Biochemist: The target is Gp40, with the sequence: MPLLSHYAVTTGLADTAHIIHHTGGTLRTATDIASRINTLNPDIDLDHQINQLLSIETDLYNIYKTINTILQEQA

The starting binder is: IDEDDEDYEEDRGLRRFVVRGWKRLKKKLRRAMVKIVAIFLALVRKAVPLDDPDVAVELVDELFELLFELVRLVR

Predicted starting complex, target first:
Amino acid sequence: MPLLSHYAVTTGLADTAHIIHHTGGTLRTATDIASRINTLNPDIDLDHQINQLLSIETDLYNIYKTINTILQEQA
Amino acid sequence: IDEDDEDYEEDRGLRRFVVRGWKRLKKKLRRAMVKIVAIFLALVRKAVPLDDPDVAVELVDELFELLFELVRLVR
């Protein structure tokens, strides 16, 4: 296997996993903001938005796990 | 330059398999990012009418900071 092609693929996957992990933290912060909005005005219904954020966080976590599994198989 | 046909064929097959998996991951990630942007804008709209304008501005600023971080990450 050409070492350069392997490095390009694994480096790209590692960078993407880092972006996904950081994005997950950002989504948790956004969920906290949504909860704070609902606390300040309980008439504002944010259940749909919170559920969407949680669903997206789950999707990103699954992608993150897949990337890490691929990277571990390369190590 | 490695001209071993067996190594070359194995490397090509591995690269194509990883590249196809990577294309699926990128598509899923892009779809997730579009959803995240839409949710952030929905949270901004719901934060604007809060009764305390100083709190509303603070929450809107936090949401836009998160959005700009996401844009910088994915460019």

Structural biologist: Every structure and outcome here is predicted, and none is measured.

Biochemist: The binder's Leu73 rests against the target's Ile19 and His22. Would L73H strengthen the grip?

Structural biologist: No, predicted binding stays roughly where it was. Histidine keeps the target's His22 but loses Ile19, suggesting that leucine is dispensable here. The starting binder remains our template, the design that receives the edits.

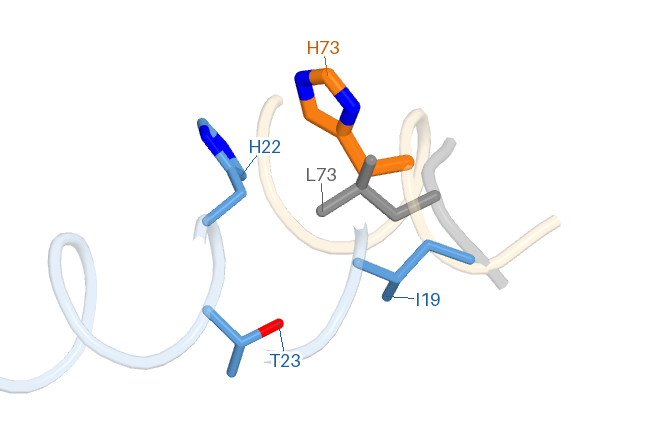
L73H beside the target's Ile19, His22 and Thr23, with the old side chain gray, the new one orange and target residues blue. The close-ups each come from a single predicted structure, whose polar contacts are dashed; some don't hold up in repeat predictions, and the text doesn't count them.

Biochemist: The binder's Leu59 contacts the target's Ile33. Is the L59Q variant tighter or looser than the template?

Structural biologist: Looser, by prediction, and without a reliable bound arrangement. A polar amide probably makes a poor partner for that hydrophobic isoleucine.

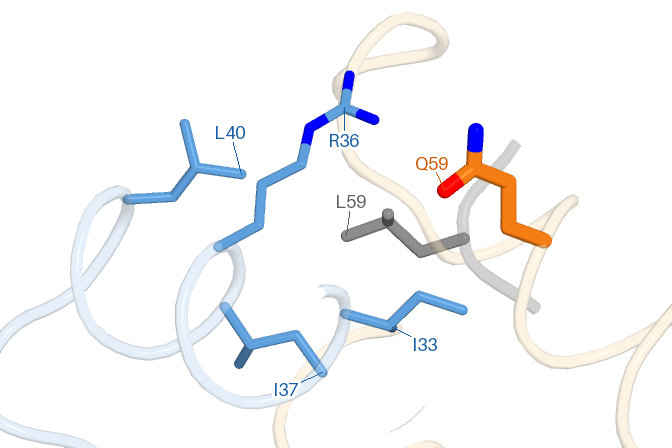
L59Q overlaid on the template's pose, near the target's Ile33, Arg36, Ile37 and Leu40.

Biochemist: The binder's Leu70 lies against the target's Thr23 and Thr26. Should I expect L70F to leave binding intact, or change it?

Structural biologist: Expect it to stay intact. Phenylalanine keeps only Thr23, while the binder's Phe17 and Lys28 gain contact with the target's Ile70 and Ile63, respectively. Gains and losses may cancel, and the template keeps leucine.

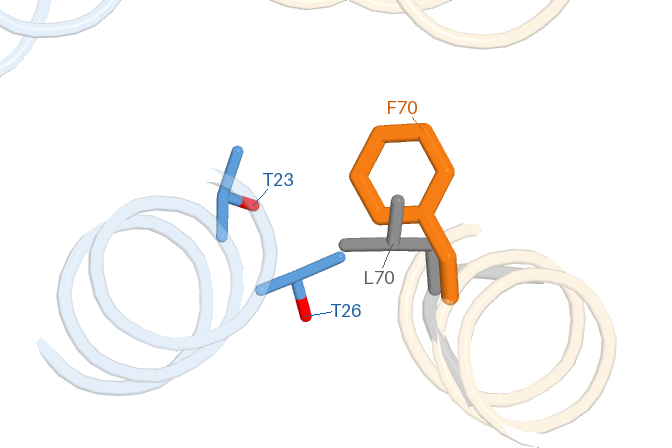
L70F with the target's Thr23 and Thr26.

Biochemist: The binder's Asp11 has no consistent target contact. Would D11Q strengthen binding?

Structural biologist: No, computed binding hardly moves, so the template stands. The same contacts appear at the binder's Phe17 and Lys28, but glutamine itself finds no lasting partner, which may explain the indifference.

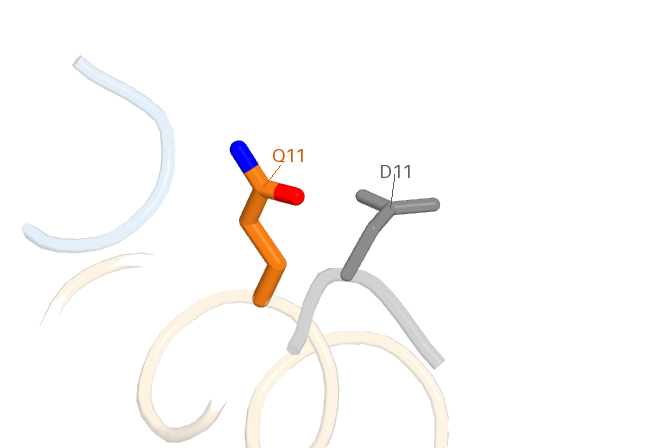
D11Q, with the template overlaid on the variant's pose and no target residue near enough to draw.

Biochemist: The binder's Ala32 grazes the target's Ile56 and Leu60, Ile39 meets the target's Gln49, Gln52 and Leu53, and Leu63 meets the target's Ile33. Is A32M+I39Y+L63I tighter or looser?

Structural biologist: Predicted to be looser, with no dependable placement. Methionine and tyrosine add bulk that might crowd the interface, but I cannot blame any one edit.

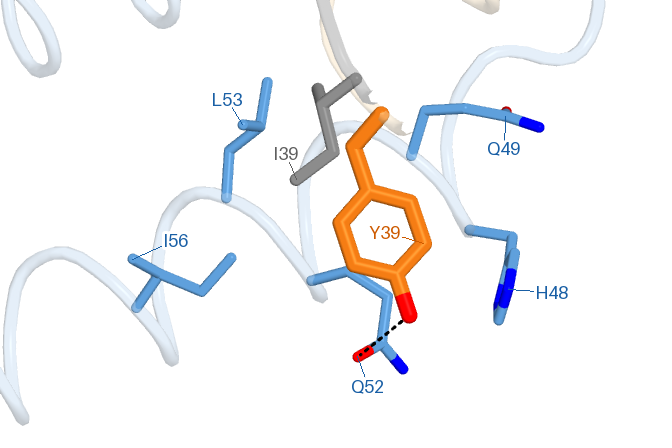
I39Y among the target's His48, Gln49, Gln52, Leu53 and Ile56.

Biochemist: The binder's Lys28 just brushes the target's Ile63. Should K28E preserve binding or change it?

Structural biologist: Change it, for the worse, in the prediction. The binder's placement becomes uncertain. Charge reversal may matter, but that faint contact doesn't explain the loss.

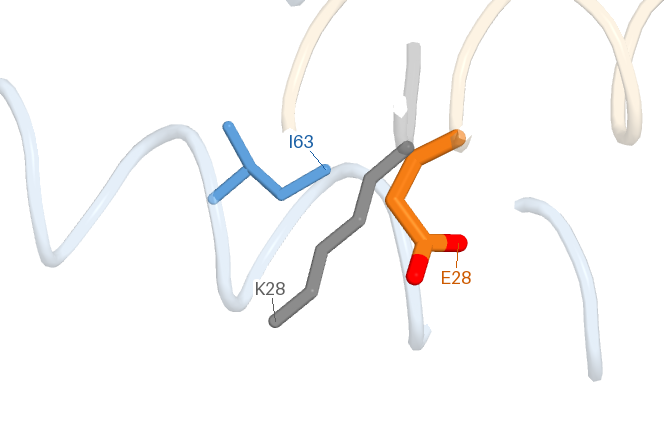
K28E next to the target's Ile63.

Biochemist: The binder's Glu69 scarcely reaches the target's His22. Would E69L strengthen the grip?

Structural biologist: No, it weakens the predicted grip and leaves no trustworthy pose. Perhaps this peripheral position suits a charged, water-loving side chain better than a hydrophobic one.

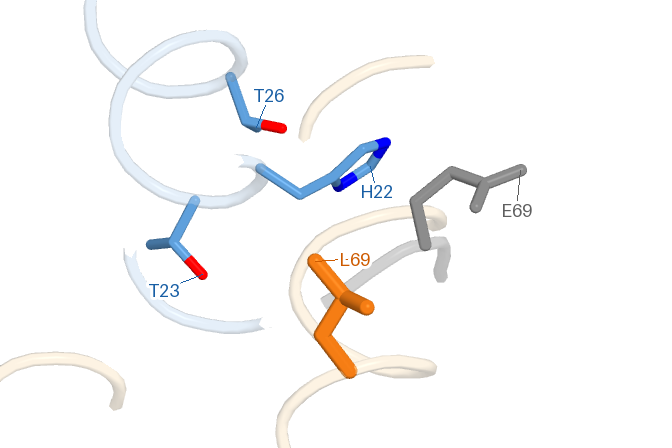
E69L overlaid on the template's pose, near the target's His22, Thr23 and Thr26.

Biochemist: The binder's Ala32 skims the target's Ile56 and Leu60, Lys35 skims that same Ile56, and Val55 the target's Leu40. Is A32E+K35R+V55F tighter or looser than the template?

Structural biologist: Tighter, as modelled, and it becomes the template. Phe55 spreads across the target's Arg36, Ile37 and Leu40, Arg35 leans on the target's Ile56, and Glu32 touches the target's Asp59 despite their like charges. Other contacts shift, and the binder's Glu62 loses its salt bridge to Arg36. The aromatic ring's broader packing may outweigh these costs, though no edit is isolated.

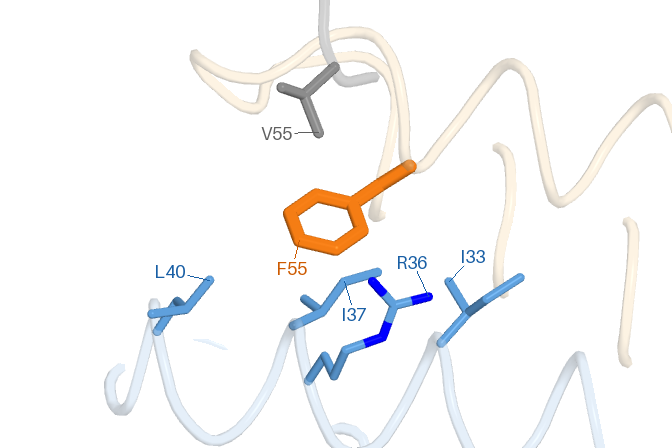
V55F by the target's Ile33, Arg36, Ile37 and Leu40, with the earlier binder overlaid on the variant's pose.

Biochemist: Besides that Phe55, take the binder's Glu10, with no regular partner, and Ile39, against the target's Gln49, Gln52 and Leu53. Should I expect E10D+I39L+F55L to change binding?

Structural biologist: Yes, expect a change for the worse. Asp10 stays unengaged and Leu39 keeps the same partners, but Leu55 reaches only the target's Ile37. The binder's Ile36 and Phe40 also lose contacts. That fits a useful ring at 55, although altered branching at 39 could contribute.

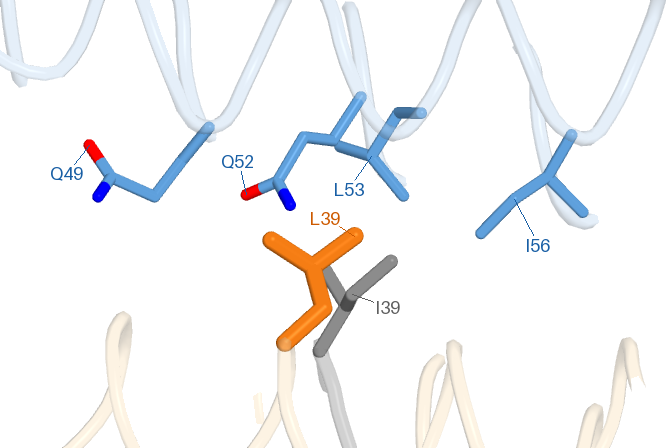
I39L with the target's Gln49, Gln52, Leu53 and Ile56.

Biochemist: The binder's Asp11 now grazes the target's His6, Leu43 meets the target's Leu46 and Gln49, and Leu59 the target's Ala30 and Ile33. Would D11H+L43F+L59M strengthen the grip?

Structural biologist: No, the computed grip is far weaker, with no convincing docking. Phenylalanine may be too bulky at 43, or methionine may fit poorly at 59; the effects cannot be separated.

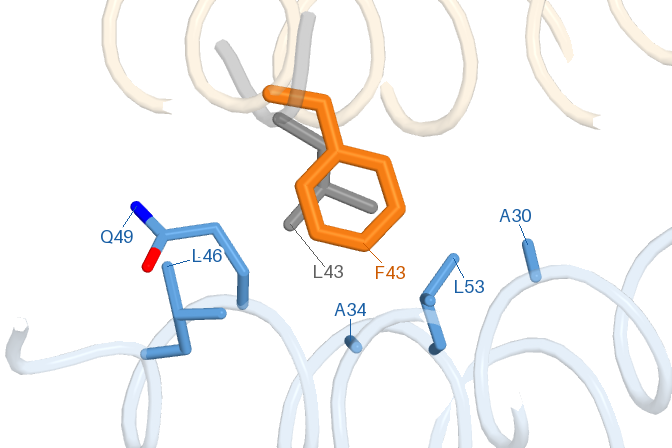
L43F overlaid on the template's pose, among the target's Ala30, Ala34, Leu46, Gln49 and Leu53.

Biochemist: The binder's Gly21 makes no sustained target contact. Is the G21Q variant tighter or looser?

Structural biologist: Far tighter, by prediction, so the template takes this edit. Gln21 only brushes the target's Ile70, but the binder's Trp22 gains a hydrogen bond to the target's Thr16, and its Met33 meets the target's Ile19. Glutamine favors helices more than flexible glycine does, so it may steady the first helix and position its neighbors.

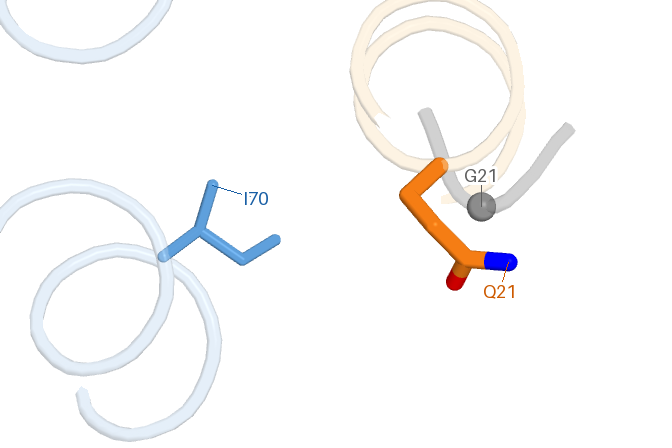
G21Q near the target's Ile70.

Biochemist: The binder's Leu29 touches the target's Ile19 and Ile20, Met33 shares that Ile19, and Glu32 adjoins the target's Asp59. Should L29M+E32K+M33T leave binding intact?

Structural biologist: No, predicted binding is far worse, and the pose is unresolved. Lysine beside aspartate sounds attractive, but disturbing the hydrophobic contacts at 29 and 33 may cost more than any charge benefit.

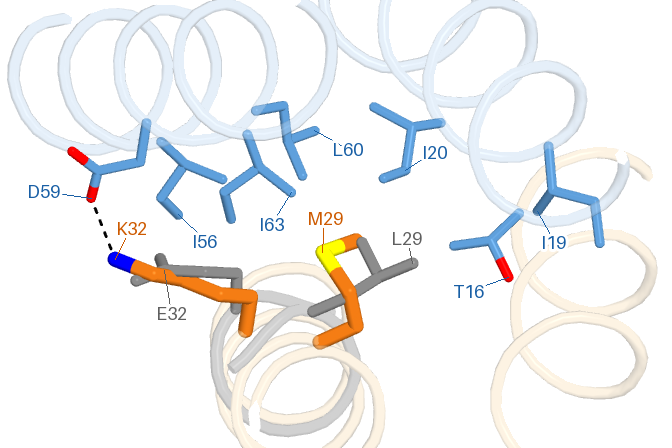
L29M+E32K with the target's Thr16, Ile19, Ile20, Ile56, Asp59, Leu60 and Ile63.

Biochemist: The binder's Arg15 skims the target's Ser5, Ile36 sits against the target's Leu27 and Ile56, and Leu59 against the target's Ala30 and Ile33. Would R15W+I36E+L59V strengthen binding?

Structural biologist: No, it greatly weakens modelled binding, and no credible arrangement emerges. Burying a charge at 36 between hydrophobic residues is a plausible cause, though the other edits may share responsibility.

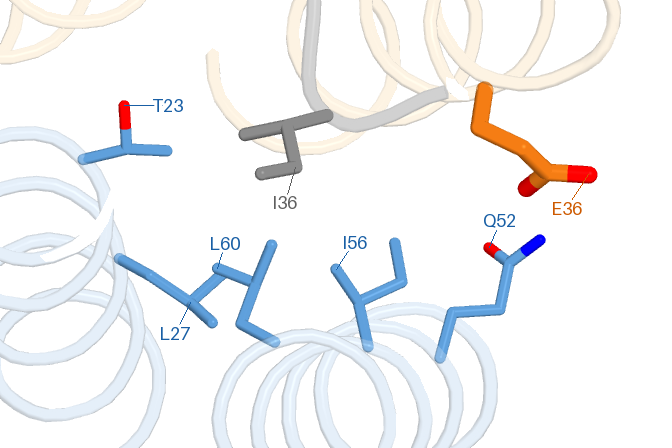
I36E overlaid on the template's pose, near the target's Thr23, Leu27, Gln52, Ile56 and Leu60.

Biochemist: The binder's Trp22 covers the target's Gly12 and Leu13 and hydrogen-bonds to Thr16. Its Ile39 meets the target's Gln49, Gln52 and Leu53. Its Lys46 touches the target's Leu46 and hydrogen-bonds to Gln49 and the Asp45 backbone. Is W22H+I39V+K46R tighter or looser?

Structural biologist: Predicted to be tighter, and all three edits enter the template. His22 keeps tryptophan's contacts, adding packing against the target's Thr16 and a hydrogen bond to the Gly12 backbone. Val39 retains its partners, while Arg46 keeps only the target's Leu46. The compact polar ring may fit better, but the credit belongs to the combination.

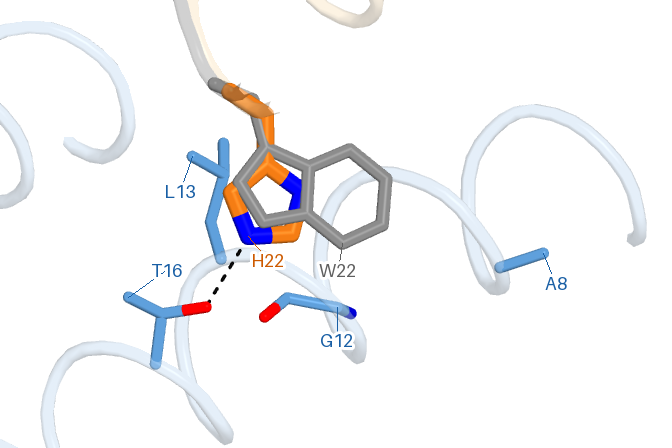
W22H beside the target's Ala8, Gly12, Leu13 and Thr16.

Biochemist: The binder's Arg35 lies on the target's Ile56 and now forms a salt bridge with Asp59. Should I expect R35I to preserve binding or change it?

Structural biologist: Expect a large change for the worse, with the placement left in doubt. Isoleucine could offer hydrophobic contact but no salt bridge, and it may leave repulsion between the binder's Glu32 and the target's Asp59 uncompensated.

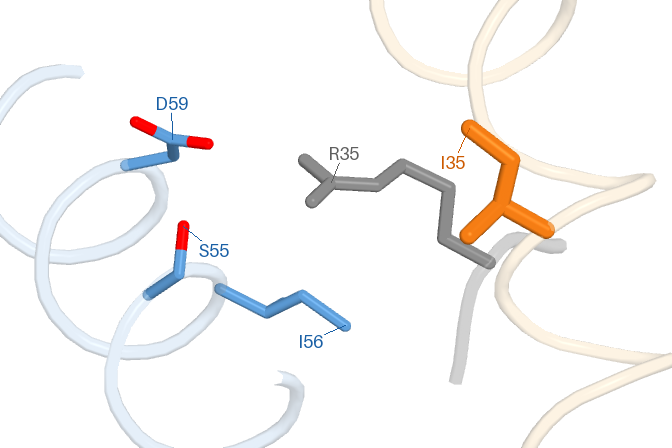
R35I overlaid on the template's pose, by the target's Ser55, Ile56 and Asp59.

Biochemist: The binder's Leu73 now contacts just the target's Ile19. Would L73A strengthen the grip?

Structural biologist: Yes, it strengthens predicted binding and joins the template. Alanine still reaches Ile19. Farther away, the binder's Val18, Val19 and Gln21 gain packing with the target's Thr10, Val9 and Ile70, respectively, while some contacts lapse, including the hydrogen bond to the target's Gly12. Since histidine makes little difference here, a smaller side chain may be what lets the binder settle.

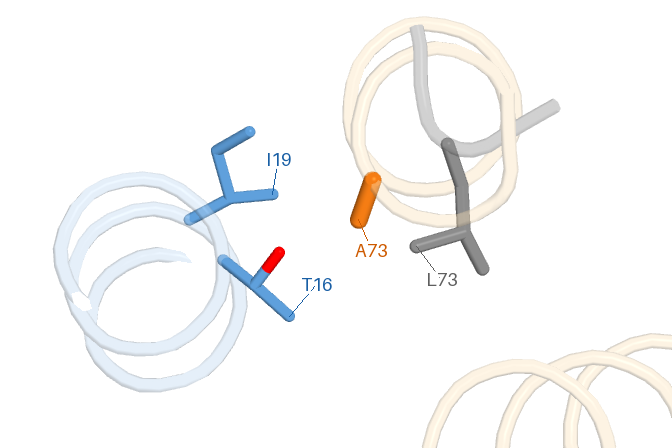
L73A with the target's Thr16 and Ile19.

Biochemist: Which design is best overall?

Structural biologist: The one carrying G21Q+W22H+A32E+K35R+I39V+K46R+V55F+L73A, predicted to bind far better than the start: IDEDDEDYEEDRGLRRFVVRQHKRLKKKLRREMVRIVAVFLALVRRAVPLDDPDFAVELVDELFELLFELVRAVR

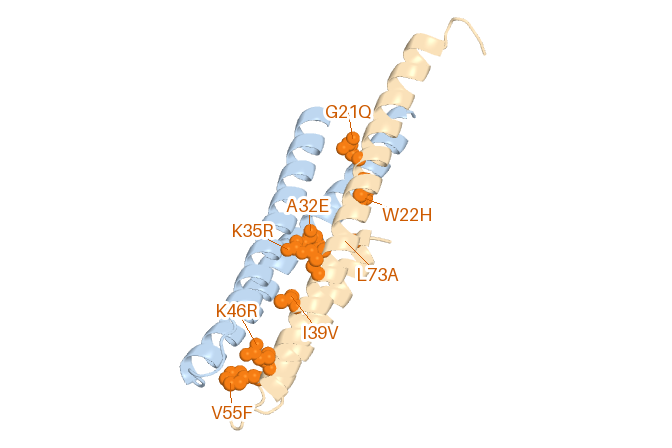
The whole final complex, with the target pale blue, the binder pale orange and side chains differing from the start as orange spheres.

Biochemist: What does this target want from a binder?

Structural biologist: The predictions favor a long hydrophobic face with well-placed polar partners. On the binder's first helix, Leu25, Leu29, Ile36, Val39, Phe40 and Leu43 cover a strip including the target's Ile20, Leu46, Leu53, Ile56, Ile63 and Ile67. On the second, Leu59 meets the target's Ile33, while Leu66 and Leu70 gather around the target's Thr23.

Single edits point to helix-friendly glutamine over glycine at binder position 21, hydrophobic leucine at 59, small alanine at 73, and positive arginine at 35, facing the target's Asp59. An aromatic ring at 55 and a hydrogen-bonding histidine at 22 also look favorable, though only combined edits support them.

The predictions disfavor reversing the charge of the binder's Lys28, making its Arg35 or Glu69 hydrophobic, or putting a polar amide at 59. More tentatively, they argue against a buried charge at 36 and bulky rings at 39 or 43.